# Side-chain substitutions in a nanobody against DinB

The target is the damage-inducible protein DinB from Bacillaceae.

Target sequence: MYIKNVIHQLSLCVESVFEMMEMINEEDLHFRPIDDKKSIGELVQHVCELIGADLEIMRGTSQEMMANYYTKVKCSTLDEMKSLLQKNVHDLNEIFFNMKDEELFEKTTSYWGLQYSRFEWLLEILVHFTHHRAQLHMQLVQKKGNINIQLF

Starting nanobody, numbered sequentially rather than by an antibody scheme: EVQVVESGGGLVQPGGSLRLSCAASGFKRTFVLYDIGWYRQAPGNQHERVAIISDYGDTEYPDSVKGRFTISRDNAKNTGYLQMNSLKSEDTAVYYCATKYALLAESDDEYWGQGTQVTVSS

The predicted pose of the binder on its target:
């Protein structure tokens, strides 16, 4: 029950990100409103990879192996980023859908020492994704003006 | 209203080819977020999945059609396709297209067409 509800909320966030990505042109990817912060393209890459990245961190992946992960999932096109996001949502469903409470509430430790149960990692993924969705939404509004997307 | 409509079925000789189309309309969510599957049912048998393409482009086929059937999708046209080559008499069946929302492993958001008949006969 509660896993399904969290994943449902994440799917709504992902859906809205897809709607935003449909509004992004290849030219938009280079828009960088603040020096030393991400361009739209870099932010979209980050939004699309973070579910997979947090799943790796939850499994105990080391800092060195996380660098390998980021290299492996780096995309060159918006279409590749869309596919990465879709695959990461698929993988999250595969991991959590049938997870039993014993495993779900067992704690894992990030490479920097943060301990969460797997359920709290799932909540963290929702929060993390939603945070960066908000950043992407704001950058898109800055570039294109008011946009009609249902966020809630 | 959501609709999934198959077309392209018909009568063909053994060794022939057909291309089935699956046209989707009326979806509340964007079509790109759906898996597309092709299924077939011959009289007296249960449904057999013959192809699936995920929302991110991965494909799967059972051994019975692998190498002969190819699934594809055109998200801009909200359409899926099944190219069937080297058809055999045992491929005779009603072919169904189904779409399923991909972002939830257990979802009621699934739509089926009414089917198109494929008959392989000399």
């Amino acid at each position: 029950m509660y896993i399904k509800n969290v994943i449902h909320q994440l799917s709504l966030c992902v859906e809205s990100v897809f709607e935003m990505m449909e509004m992004i042109n290849e030219e938009d990817l280079h828009f960088r409103p603040i020096d030393d912060k991400k361009s739209i393209g870099e932010l979209v890459q980050h939004v699309c990879e973070l579910i997979g990245a947090d799943l790796e961190i939850m499994r105990g992946t080391s800092q060195e192996m996380m660098a390998n992960y980021y290299t492996k999932v780096k995309c060159s096109t918006l279409d590749e980023m869309k596919s990465l996001l879709q695959k990461n949502v698929h993988d999250l469903n595969e991991i959590f859908f049938n997870m039993k409470d014993e495993e779900l509430f067992e704690k894992t430790t990030s490479y920097w020492g943060l301990q969460y149960s797997r359920f709290e990692w799932l909540l963290e993924i929702l929060v993390h994704f939603t945070h960066h969705r908000a950043q992407l939404h704001m950058q898109l509004v800055q570039k294109k003006g008011n946009i009609n997307i249902q966020l809630f | 209203e959501v609709q999934v409509v198959e077309s392209g079925g018909g009568l063909v000789q053994p060794g022939g080819s057909l291309r089935l189309s699956c046209a989707a309309s009326g979806f509340k969510r964007t079509f790109v977020l759906y898996d597309i599957g092709w299924y077939r049912q011959a009289p007296g048998n249960q449904h057999e999945r013959v192809a699936i393409i995920s929302d991110y482009g991965d494909t799967e086929y059972p051994d019975s059609v692998k190498g002969r059937f190819t699934i594809s999708r055109d998200n801009a046209k909200n359409t899926g396709y099944l190219q069937m080559n080297s058809l055999k008499s045992e491929d005779t069946a009603v072919y169904y297209c189904a779409t399923k929302y991909a972002l939830l492993a257990e979802s009621d958001d699934e739509y089926w067409g009414q089917g198109t008949q494929v008959t392989v006969s000399s």

Every statement about binding is a prediction drawn from a modelled interface, so structures and outcomes alike are computed rather than measured.

## CDR2 and CDR1 around target Q86

The first variant carries Y56→T in CDR2, replacing a tyrosine that lies against target Q86, K87 and H90. Its predicted effect is to weaken binding greatly. The variant cannot be placed reliably on the target, so its contacts are unknown, but threonine is probably too short to cover the surface beneath the ring.

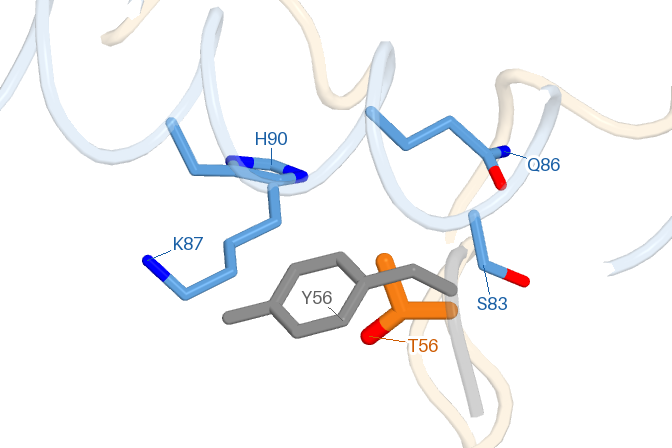
Y56→T beside target S83, Q86, K87 and H90, with the old side chain gray, the new one orange and target residues blue. In every panel, a dashed line is a polar contact in that particular model; some don't hold up in repeat predictions, and the text doesn't count them.

D55→N, also made in the starting design, alters an aspartate that rests on target Q86 and hydrogen-bonds to it through both backbone and side chain. Predicted affinity turns out far lower, and no dependable bound arrangement emerges. Because asparagine has nearly the shape of aspartate, the loss suggests that the carboxylate's charge or hydrogen-bonding pattern matters.

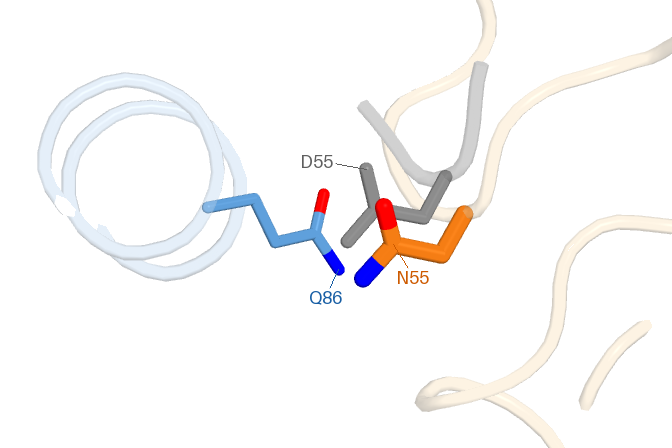
D55→N beside target Q86.

D55→H puts an imidazole ring in place of the same partner of target Q86. Once it is introduced, the nanobody becomes a much weaker binder in the model. Its position is again uncertain, although a need for the carboxylate would account for both substitutions.

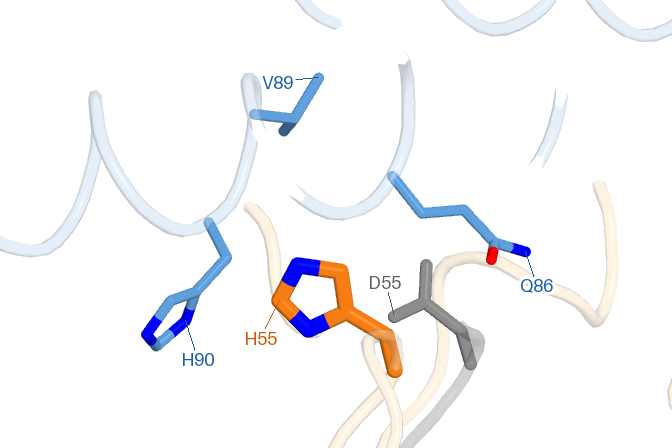
D55→H with target Q86, V89 and H90.

In CDR1, V32→R replaces a valine that touches target F18 and makes a backbone hydrogen bond to Q86. The substitution is expected to raise affinity, and this variant becomes the best design so far. Arginine keeps those contacts, forms a salt bridge with target D79, and hydrogen-bonds to the D79 backbone, S83 and Q86. It also lies along target Q86 and K82, despite the lysine's like charge. A larger, polar side chain plausibly suits this polar patch, though no single bond can be credited.

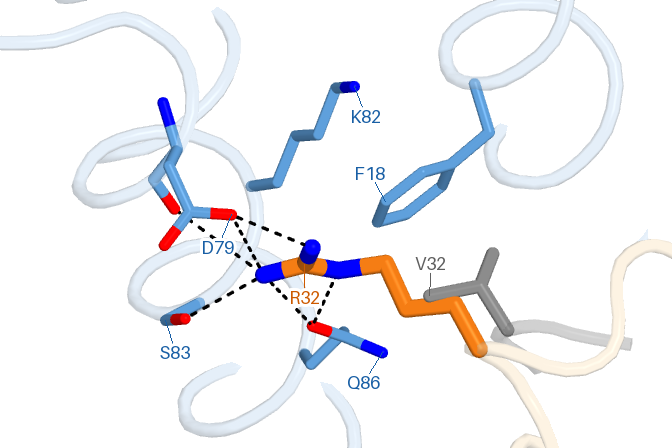
V32→R among target F18, D79, K82, S83 and Q86.

With R32 carried forward, Y56→Q removes a ring that covers target Q86, K87 and H90 and now also hydrogen-bonds to H90. Modelled binding weakens sharply, leaving no trustworthy picture of the complex. Glutamine can form hydrogen bonds, but presumably cannot replace a broad, rigid aromatic face.

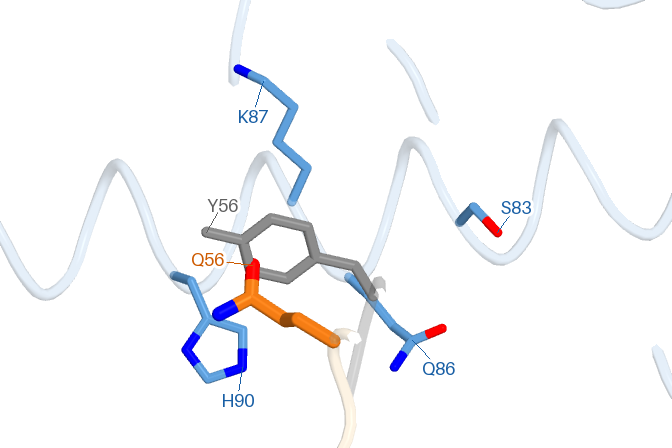
Y56→Q with target S83, Q86, K87 and H90.

## CDR1 along the helix bearing target E15 and F18

T30→I changes a binder threonine that has no persistent contact with the target. The computed verdict is an improved binder, and I30 joins R32 in the best design so far. Isoleucine settles against target F18 and E19, while binder Y101 ceases to lean on target E15. The gain likely comes from burying nonpolar surface against the phenyl ring and the glutamate's methylene groups.

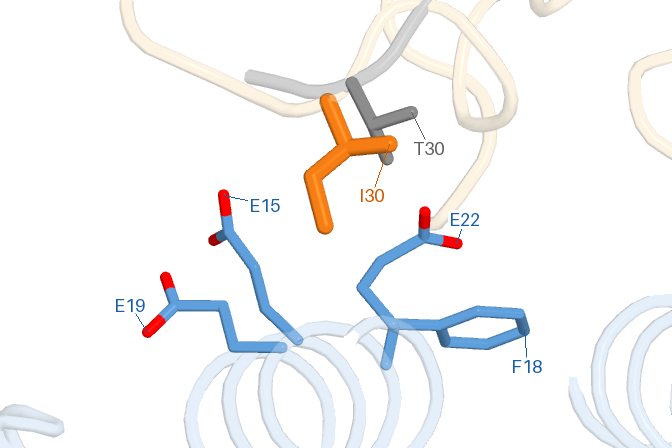
T30→I near target E15, F18, E19 and E22.

L33→Y enlarges a leucine seated against target F18 and Q86. What this does to predicted binding is weaken it severely. Tyrosine retains both neighbours and adds a hydrogen bond to target E22, but binder I30 shifts from target F18 and E19 to E22, and binder R29 no longer lies against target E15. The larger ring appears to disturb the loop at a cost that the new bond cannot repay.

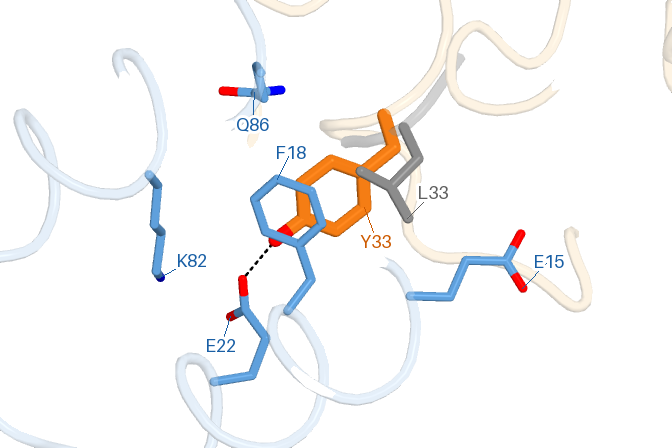
L33→Y among target E15, F18, E22, K82 and Q86.

R29→K exchanges an arginine that rests on target E15 and forms a salt bridge with it. Computed affinity turns out essentially unchanged, and the best design so far keeps R29. Lysine reproduces both interactions, which suggests that a positive charge on a long side chain is sufficient here.

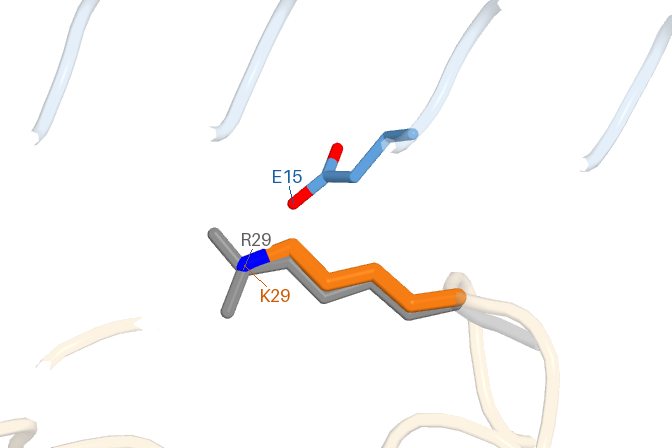
R29→K beside target E15.

## CDR2 near target H90, and the CDR3 surface

Y56→L substitutes an aliphatic side chain for the tyrosine that spans target Q86, K87 and H90. Once leucine is introduced, the nanobody is predicted to be a weaker binder. Leucine touches the same residues but cannot hydrogen-bond to target H90, which binder D55 engages instead. In CDR3, L103 leaves target V14 and A105 loses its backbone bond to target N93, so hydrophobic bulk alone seems not to preserve the wider fit.

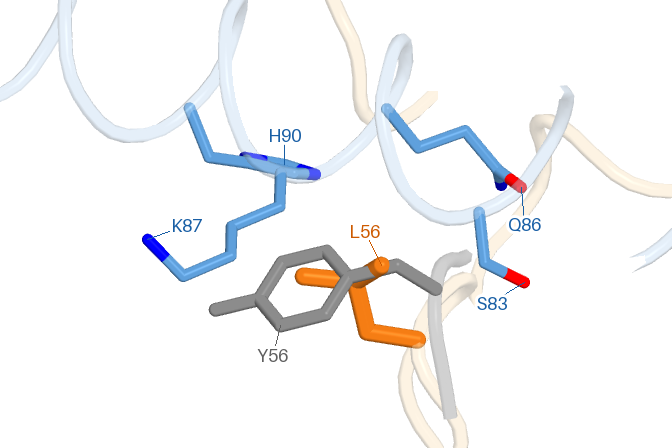
Y56→L with target S83, Q86, K87 and H90.

D55→H is next examined alongside I30 and R32, where the aspartate still holds target Q86 through backbone and side chain. It is expected to lower affinity substantially. Histidine keeps only the backbone bond, while binder Y56 loses target K87 and binder R32 loses its bond to the backbone of target D79. The aspartate may therefore help to seat other binder residues as well as itself.

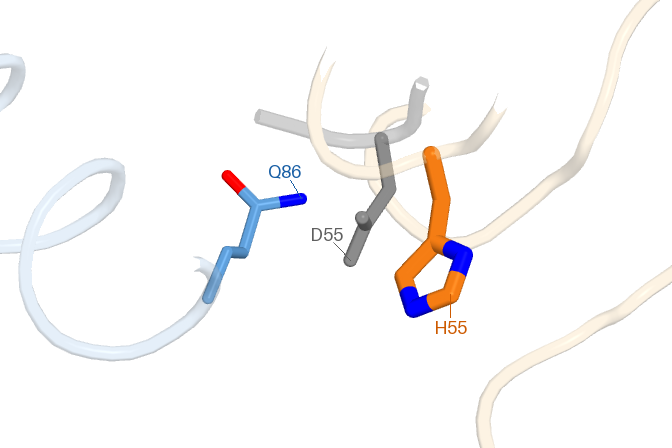
D55→H beside target Q86.

In CDR3, L104→E places a charge where leucine contacts target I7, H8 and S11. With glutamate, modelled binding holds steady, and L104 is retained. The new side chain gives up I7 but touches and hydrogen-bonds to H8 and S11, while the salt bridge from binder E106 to target K4 disappears. These gains and losses may roughly cancel.

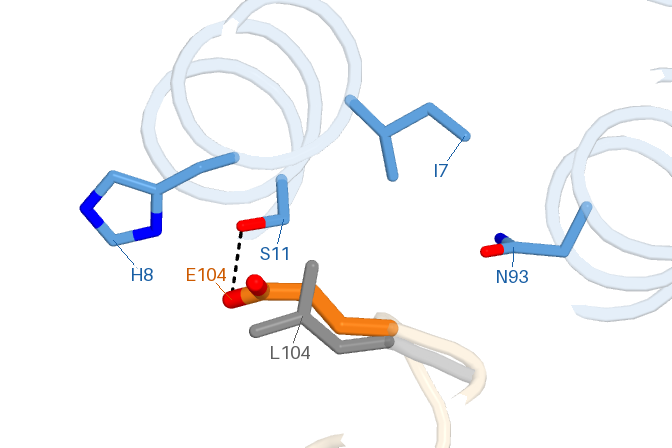
L104→E near target I7, H8, S11 and N93.

Y56→V sets a small, branched residue in place of the ring over target Q86, K87 and H90. The predicted verdict is a strongly impaired binder. Valine still meets Q86 and H90, but loses K87 and the hydrogen bond to H90, and binder D55 loses its side-chain bond to target Q86. Insufficient reach is the likely cause.

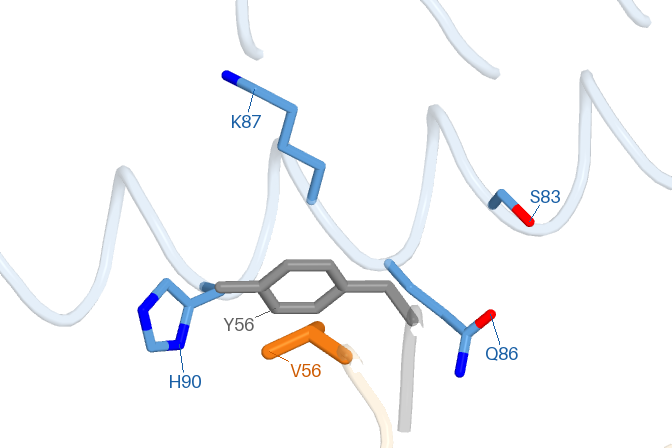
Y56→V with target S83, Q86, K87 and H90.

A105→W replaces an alanine that sits against target N93 and F97 and bonds to N93 through its backbone. The computed effect is to weaken binding. Tryptophan extends to target E94, yet the backbone bonds from binder positions 103 and 105 to target N93 are lost, and binder L104 leaves target I7. The indole probably pushes the loop out of its close fit.

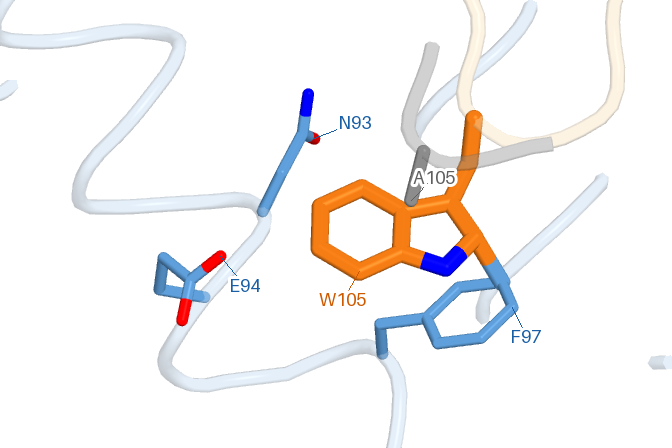
A105→W against target N93, E94 and F97.

Y56→N offers a short amide in place of the tyrosine that lies on target Q86 and K87 and bonds to H90. Predicted affinity turns out much lower. The modelled complex is too uncertain to interpret, but the result agrees with a need for the ring's size and shape.

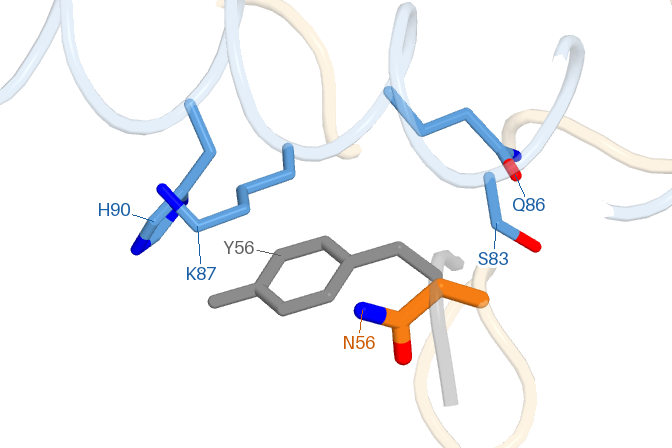
Y56→N with target S83, Q86, K87 and H90.

## The loops over target F18, Q86 and F97

R32→H removes the arginine that lies on target F18 and K82 and bonds to D79, S83 and Q86. Once histidine is introduced, the modelled binder is neither appreciably tighter nor weaker, so R32 stays. Histidine keeps only the F18 contact and the backbone bond to Q86, while binder L33 gains target E15 and binder Y56 gains target S83. The salt bridge thus appears dispensable. Histidine's own contacts match those of the original valine and do not explain why it equals arginine.

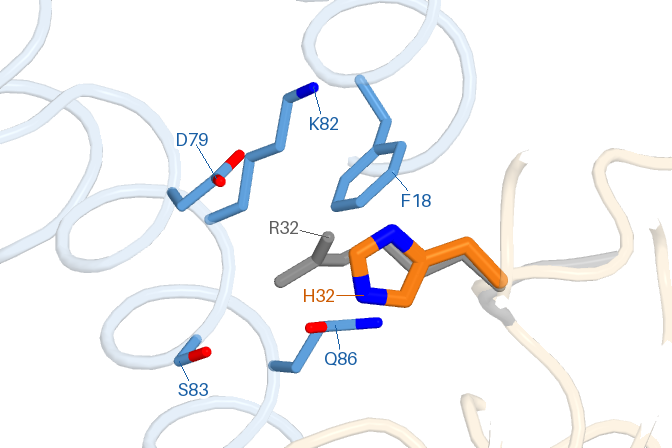
R32→H among target F18, D79, K82, S83 and Q86.

A105→P alters the alanine that touches target N93 and F97 and makes a backbone bond to N93. It is expected to raise affinity, and P105 is carried forward in the best design so far. Proline remains against both residues, although the backbone bond is gone and binder L104 no longer touches target S11. The contacts do not account for the gain. One possibility is that this compact ring holds CDR3 in its bound shape without the crowding that tryptophan may cause.

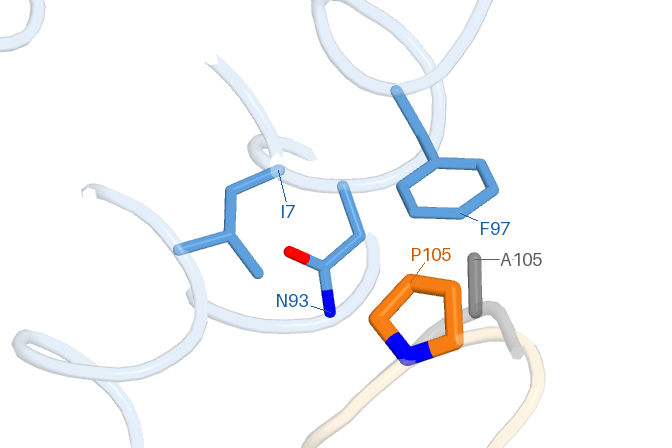
A105→P near target I7, N93 and F97.

L33→T shortens the leucine lying against target F18 and Q86 and adds a hydroxyl. With threonine, predicted binding weakens greatly. Only the F18 contact persists, and binder R29 loses its salt bridge to target E15, although the backbone of binder I30 gains a bond to that glutamate. Taken with the tyrosine variant, this suggests that leucine's size and nonpolar shape keep CDR1 in register.

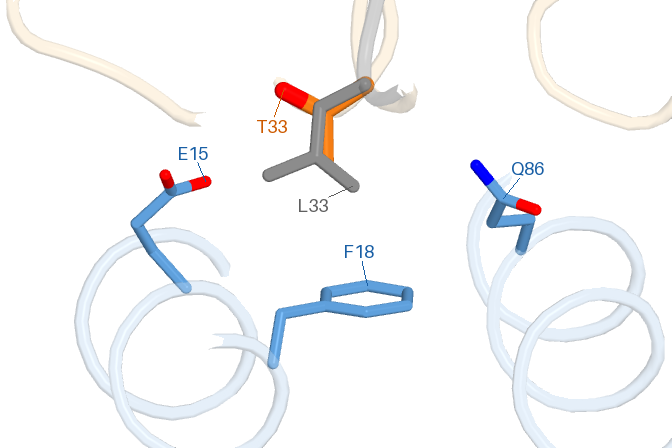
L33→T with target E15, F18 and Q86.

Y56→T is made in the design containing I30, R32 and P105, where tyrosine covers target S83, Q86, K87 and H90. The computed verdict is an impaired binder. Threonine reaches only Q86, and binder D55 turns to target H90, while binder R32 and L103 lose target F18 and V14, respectively. The penalty is smaller than in the starting design, perhaps because the other loops now hold the complex together better.

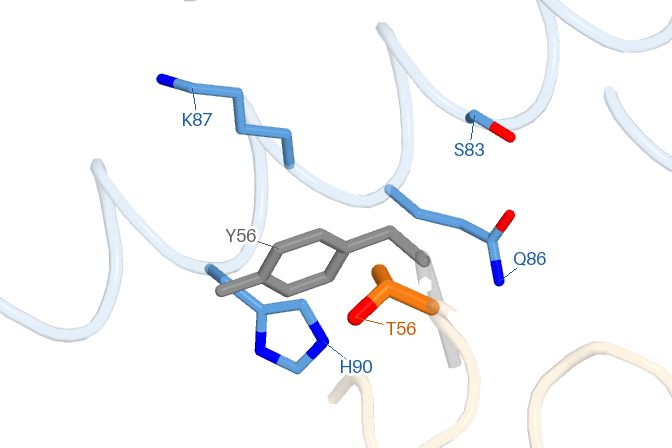
Y56→T with target S83, Q86, K87 and H90.

## The interface as a whole

The best design overall carries T30→I + V32→R + A105→P. Its interface is modelled with confidence, and it is predicted to bind far better than the starting nanobody.

Final sequence: EVQVVESGGGLVQPGGSLRLSCAASGFKRIFRLYDIGWYRQAPGNQHERVAIISDYGDTEYPDSVKGRFTISRDNAKNTGYLQMNSLKSEDTAVYYCATKYALLPESDDEYWGQGTQVTVSS

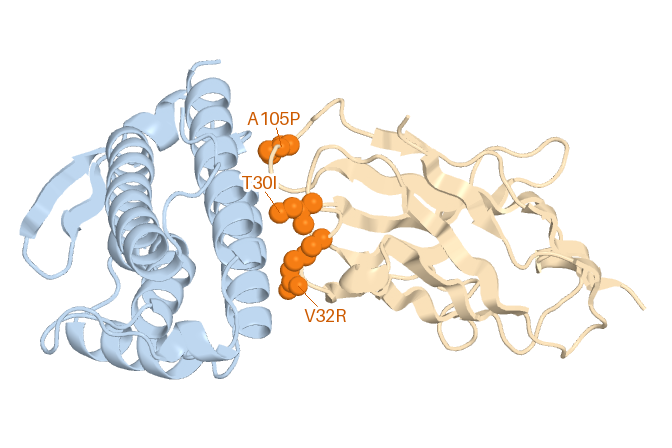
The final complex, with the target pale blue, the binder pale orange and the side chains that differ from the start as orange spheres.

The predictions favor keeping binder L33, D55 and Y56, which all meet target Q86 and tolerate none of the substitutions examined. Position 33 appears to need a medium-sized hydrophobic side chain against target F18, position 55 a carboxylate, and position 56 an aromatic ring reaching across target K87 and H90.

Around this core, the predictions favor a nonpolar residue at binder position 30 and a compact, rigid proline at 105, against target N93 and F97. They accept arginine or lysine at 29, opposite target E15, as well as arginine or histidine at 32 and leucine or glutamate at 104. Binder Y101, L103 and E106 also contact the target, but their preferences are untested.

They disfavor shortening or enlarging binder L33, neutralizing D55, replacing Y56 with aliphatic or smaller polar residues, and placing tryptophan at 105. On this helical surface, they favor side chains that preserve the fit of the surrounding loop over those that gain a contact by displacing their neighbours.